# Shaping a minibinder against an SMc04008-like domain-containing protein

The starting design is a helical, 80-residue minibinder that lays its fourth helix across the target, an SMc04008-like domain-containing protein.

Target sequence: MNEHINPTTDAKDKTEWEAAAFRRLVAHLQERTDVQNIDMMNLTGFCRNCLSRWYREAAEERGTKLSDHDARVAIYGMPYDEWKKRHQSEATPTQQEQFKTAIKQHD

Starting design: SRRERRRLKRQIQALSPEQKEQLHRFLVENGFSPEIAEAALLGGIAGAQFYADQFIPTPMDSEAARRMERLLVRFLRRLQ

Predicted structure:
């Protein structure tokens, strides 16, 4: 009767697994303050600020207004201005050149 | 929407060099810094946001992004 409630095949469970994995990713990125957003962008095409925008957009799609500031706090664990002062380094000329290519090719 | 912004990006990238120069001037005249305008030419609204995140003290928030989107739509429609 209830064989369809197997956790590995239940759509509800898969949503919970995705949320847990996302929370783990966010915690990991908060711990890796040595990883610059520009390097993430150059390597993968997204960074912490991308995650904040995606998070904000998901909230708005479900009818919750979320400010850019609060979405960044959700991802960074602190105000973004503070994170920049503590952790963000100045981009090198090489990183800047790679960045121009990355934003053209982003997708 | 993301789909619309990706479409705008492709349209911008397809512009001639002369049209890109005109778009750059248009964005600057409407209040965006030359650097943000250049990033928009390279990567659309997302490119401008990524540039501001890395190189500008003030982030390019959702309201500024929507304003740029409206300006881009207006500029591109004039070319039709």
């Amino acid at each position: 009767m209830n064989e369809h409630i197997n956790p590995t095949t239940d759509a509800k469970d898969k949503t919970e697994w995705e949320a847990a994995a996302f929370r783990r990713l966010v915690a990991h990125l908060q711990e890796r303050t040595d990883v610059q957003n520009i390097d993430m962008m150059n390597l993968t095409g997204f960074c912490r600020n991308c995650l904040s925008r995606w998070y904000r957009e998901a909230a708005e799609e479900r009818g919750t207004k979320l400010s850019d500031h609060d979405a960044r706090v959700a991802i960074y664990g602190m105000p973004y201005d503070e994170w920049k002062k503590r952790h963000q380094s100045e981009a090198t000329p090489t990183q800047q050149e790679q960045f121009k290519t990355a934003i053209k090719q982003h997708d | 929407s993301r789909r619309e912004r990706r479409r705008l990006k492709r349209q911008i990238q397809a512009l001639s060099p002369e049209q890109k120069e005109q778009l750059h001037r248009f964005l600057v005249e409407n209040g965006f810094s030359p650097e943000i305008a250049e990033a928009a030419l390279l990567g659309g609204i997302a490119g401008a946001q990524f540039y501001a995140d890395q190189f500008i003290p003030t982030p390019m928030d959702s309201e500024a992004a929507r304003r740029m989107e409206r300006l881009l739509v207006r500029f591109l429609r004039r070319l039709q």

On that helix, F50, Y51 and F55 gather around target F99, D53 forms a salt bridge with target R53, and Q54 lies against target N37 and I38. Binder K9 and L42 meet the target near its C-terminus, while the loop after helix 4 runs past target D68, R72 and K84.

All structures and effects on binding are computed, not measured, and reflect a prediction model's assessment of the interface. Each design is made from, and compared with, the best so far, called the working design.

## Q13E and S62H

What do Q13E and S62H do? They are predicted to be tolerated, with no gain, and are not kept. Binder residue 13 only grazes target K104 either way. H62 preserves serine's hydrogen bonding to target D68, but rests against target R56 instead of bonding to it.

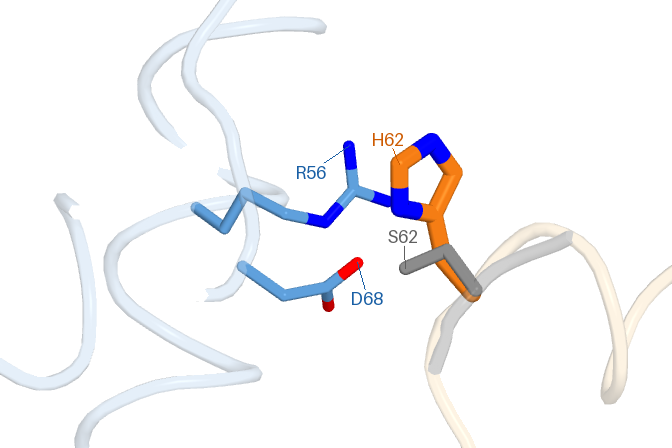
S62H beside target R56 and D68, with the old side chain gray, the new one orange and target residues blue. Here and below, any dashes link polar atoms that lie close in one sampled model; only those that persist from model to model count as bonds in the text.

## G47S and F50Q

How do G47S and F50Q fare? The modelled interaction gets weaker, so both are dropped. S47 settles against target I103, while residue 50 leaves I103 and hydrogen-bonds to target H106. Farther away, binder D61 loses its salt bridge to target R72. Either mutation could be responsible.

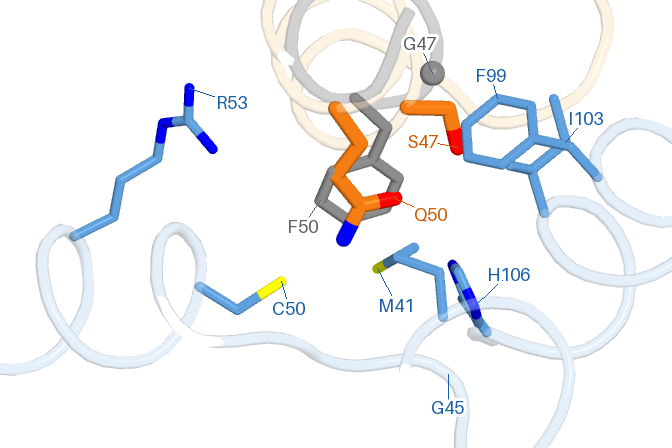
G47S and F50Q among target M41, C50, F99, I103 and H106.

## D53Q and Q54V

What follows from D53Q and Q54V? The pair is predicted to be severely damaging. Neither new residue can be placed reliably, but glutamine lacks the charge that pairs D53 with target R53, and valine cannot make Q54's side-chain hydrogen bond to the backbone of target I38. Both losses plausibly matter.

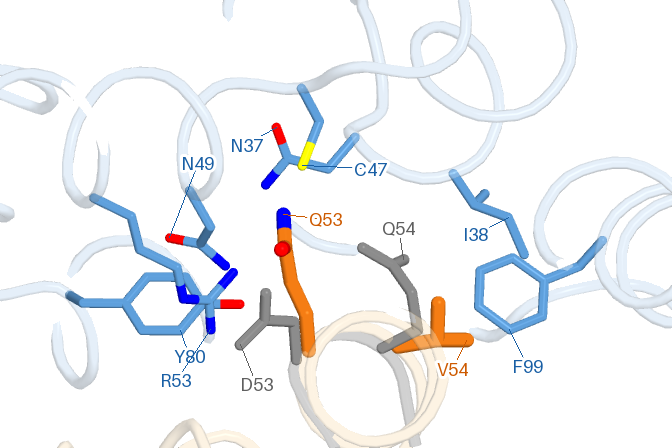
D53Q and Q54V laid onto the earlier pose, near target N37, I38, N49 and R53.

## E4L and Y51T

Do E4L and Y51T change anything? Predicted binding is about the same, and the working design stays. Binder residue 4 has no lasting contact in either form. T51 merely brushes target F99, where tyrosine packs, suggesting that this ring is dispensable.

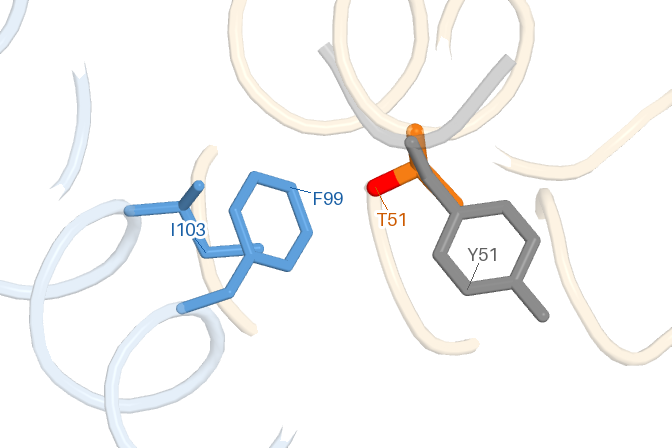
Y51T beside target F99 and I103.

## R2Y and D53H

What about R2Y and D53H? Together they are predicted to weaken binding. Y2 gives up arginine's contact with target W54. H53 hydrogen-bonds to target N49 and R72, but this may not make up for aspartate's salt bridge to target R53.

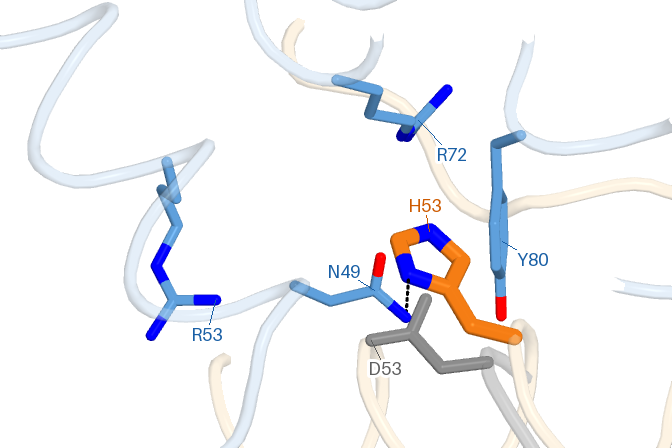
D53H among target N49, R53, R72 and Y80.

## F50W and F55S

How does the interface take F50W and F55S? The modelled interaction weakens, and the new residues' placement is uncertain. Tryptophan may crowd the space F50 fills beside target M41 and I103, while serine probably cannot cover target A91, Q96 and F99 as F55 does.

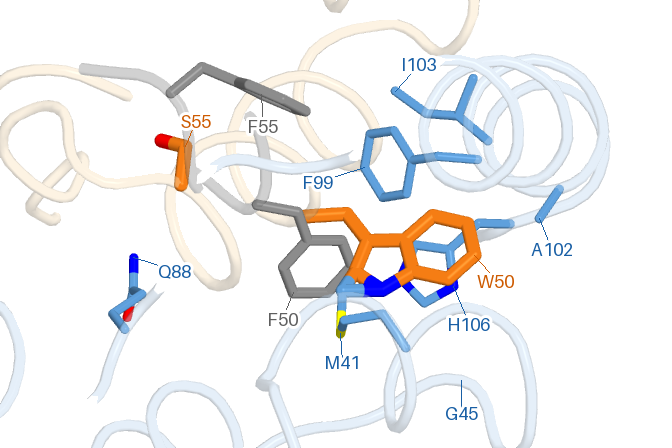
F50W and F55S with target M41, F99, I103 and H106.

## P59W and D61A

What happens with P59W and D61A in the loop? Predicted binding falls sharply. In the working design, P59 lies against target R72 and Y80, and D61 pairs with R72. Losing proline's rigidity or aspartate's charge could hurt, though no dependable pose shows how.

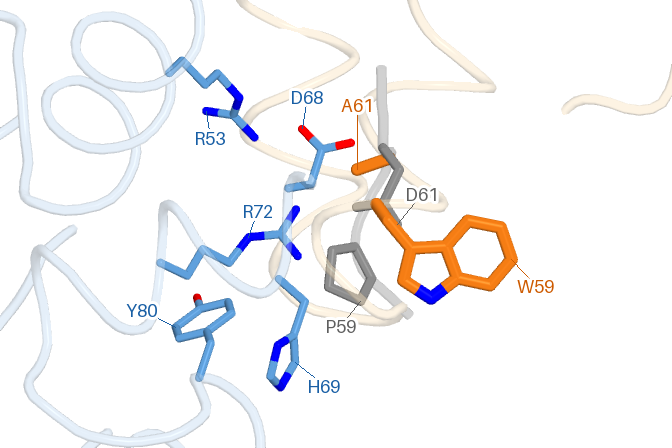
P59W and D61A laid onto the earlier pose, near target D68, R72 and Y80.

## G43P and F55N

Where do G43P and F55N lead? They are predicted to be very damaging, and neither has a trustworthy placement. Proline may distort binder helix 3 near target I103, and asparagine removes the ring that meets target F99. The starting design remains the working design.

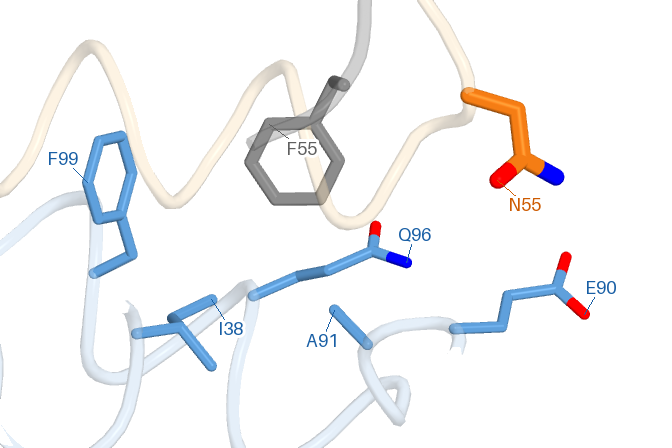
F55N laid onto the earlier pose, near target A91, Q96 and F99.

## A46R and F50Q

How does F50Q fare alongside A46R? This pair is predicted to be advantageous, and both enter the working design. Where alanine has no stable contact, the long R46 reaches the backbone of target G45 and D107 with hydrogen bonds. Q50 still sits against target M41, C50 and I103, but leaves F99. Given F50Q's result with G47S, arginine is the likelier source of the gain, though neither mutation is tested alone.

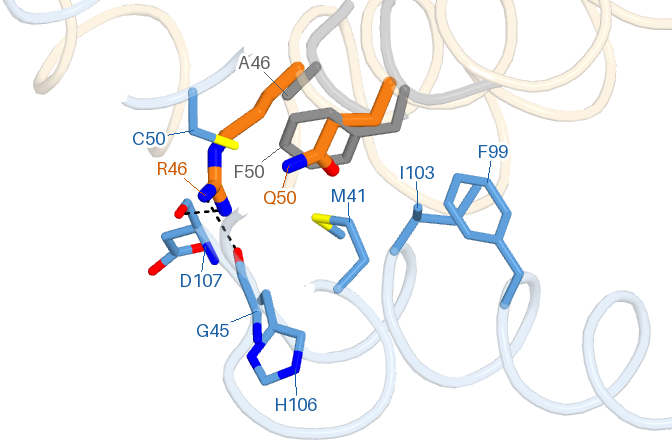
A46R and F50Q among target M41, G45, I103 and D107.

## R46F

What does R46F do alone? The modelled interaction gets stronger, and F46 is kept. It trades arginine's hydrogen bonds for packing across target M41, I103, H106 and D107, and covering this partly nonpolar patch probably helps. Binder R6 also gains a salt bridge to target D107, and binder D61 regains its bridge to target R72.

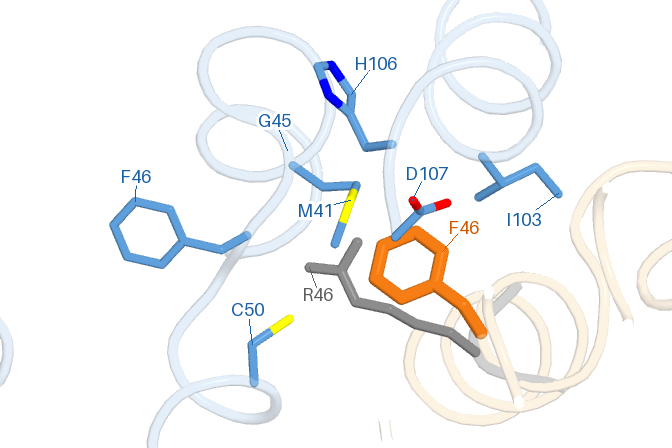
R46F against target M41, I103, H106 and D107.

## F46R and A64T

What if F46R comes with A64T? The combination is predicted to weaken binding, so F46 stays. Arginine recovers its backbone partners, but the ring's broader packing and binder R6's salt bridge disappear. Binder residue 64 has no steady contact either way, which points to the reversal as the cause.

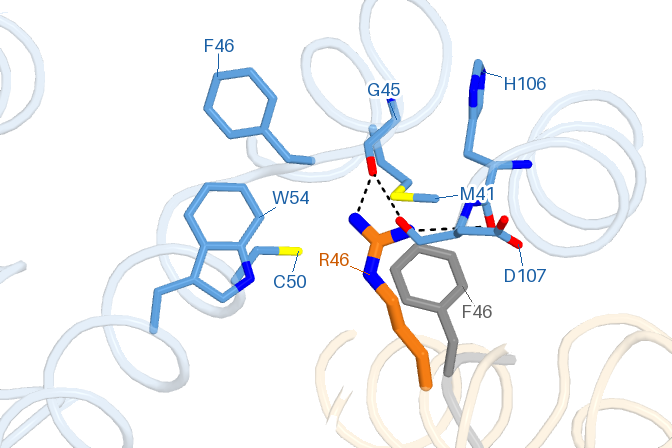
Binder F46R near target M41, G45, H106 and D107.

## Q13Y and L42Y

What comes of Q13Y and L42Y? They are predicted to be damaging and are discarded. Y13 loses glutamine's hydrogen bond to the backbone of target K104, and Y42 keeps target K100 and I103 but loses K104. Bulky rings may fit poorly here.

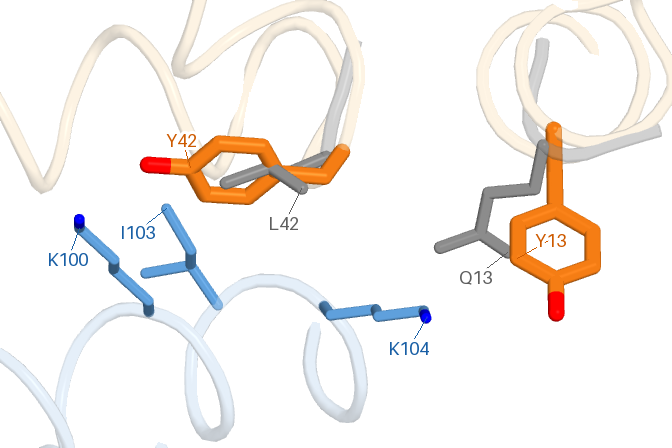
Q13Y and L42Y beside target K100, I103 and K104.

## P57E and D61Y

How do P57E and D61Y play out? They are predicted to strengthen binding, and both carry forward. Binder E57 forms a salt bridge with target K84, where proline offers only a backbone hydrogen bond, although target D81's like charge is close. Y61 gives up the bridge to target R72 but replaces likely repulsion from target D68 with a hydrogen bond, and spreads over target R53, R56 and E57.

The pose also shifts: binder Q50 bonds to the backbone of target G45, while binder F46 leaves target M41, I103 and H106.

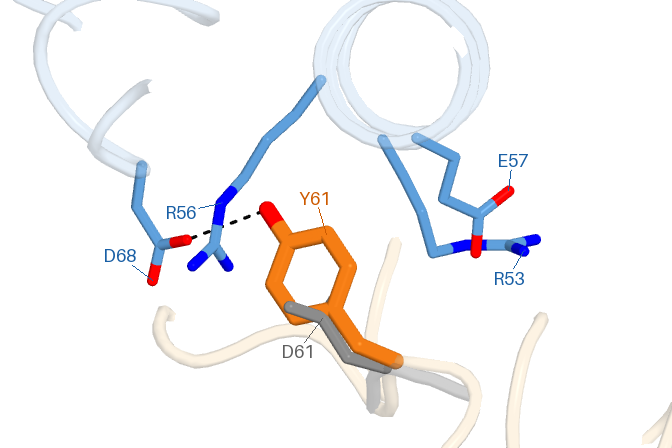
D61Y with target R53, R56, E57 and D68, the old binder laid onto the new pose.

## K9I and Y61D

What is the effect of K9I with Y61D? The modelled interaction gets much weaker. Isoleucine cannot reproduce lysine's hydrogen bonds to the backbone of target I103, K104 and H106, or its salt bridge to target D107. D61 pairs with target R72 again but returns a negative charge beside target D68, and the pose moves. Both changes may contribute.

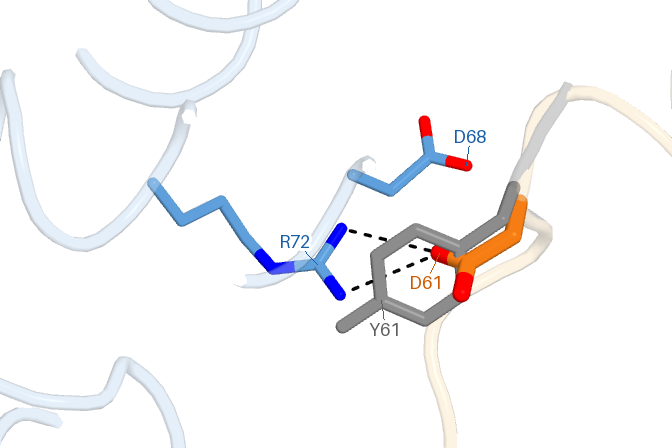
Y61D with target D68 and R72, the old binder laid onto the new pose.

## R2K and Q50V

And R2K with Q50V? Binding is predicted to weaken greatly, leaving the working design unchanged. Binder residue 2 hardly reaches the target in either form, so suspicion falls on V50, which loses target I103 and the hydrogen bond to target G45. The pose shifts, and binder D53 no longer packs against target C50 and R53.

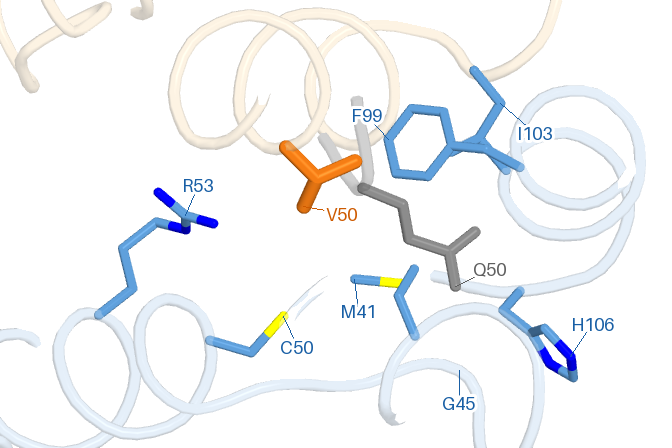
Q50V among target M41, G45, F99 and I103.

## L42I and F46R

What do L42I and F46R bring? They are predicted to be advantageous, and both are kept. I42 adds target K104 to leucine's contacts with K100 and I103. In the current pose binder F46 packs only against target D107, so arginine may sacrifice little while adding a hydrogen bond to that residue's backbone. The credit cannot be divided between them.

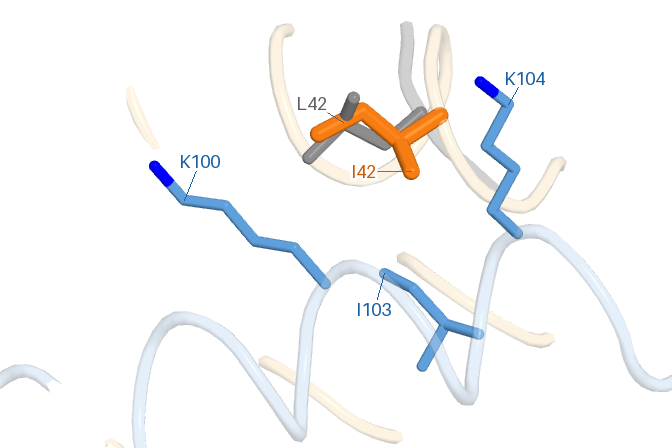
L42I beside target K100, I103 and K104.

## The resulting design

The best design overall carries L42I, A46R, F50Q, P57E and D61Y. Its interface is modelled with confidence, and its predicted binding is far stronger than the starting design's.

Final sequence: SRRERRRLKRQIQALSPEQKEQLHRFLVENGFSPEIAEAALIGGIRGAQQYADQFIETPMYSEAARRMERLLVRFLRRLQ

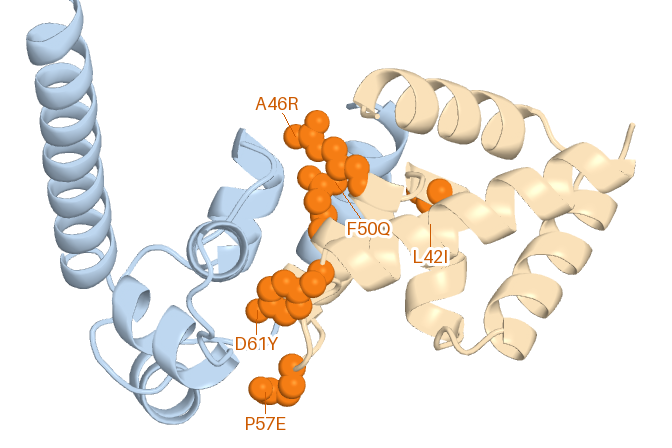
The final complex, with the target pale blue, the binder pale orange and the mutated side chains as orange spheres.

## What this target wants from a binder

The predictions favor a fourth helix that mixes polar and nonpolar side chains: an acidic D53 for target R53, glutamines at 50 and 54 for the backbone of target G45 and I38, and an aromatic F55 against target F99. Near the target's C-terminus, they favor a positive hydrogen-bond donor at binder position 9 and an aliphatic residue at 42. Binder position 46 seems to depend on the pose, suiting phenylalanine when it reaches target M41 and I103, and arginine when only D107 is near. In the loop, they favor glutamate at 57 together with tyrosine at 61.

They argue against removing the binder's charge at 9 or 53, and against valine at 50 or 54, small polar residues at 55, proline at 43 and bulky rings at 13, 42 or 59. These cautions come from paired mutations, so each is an inference.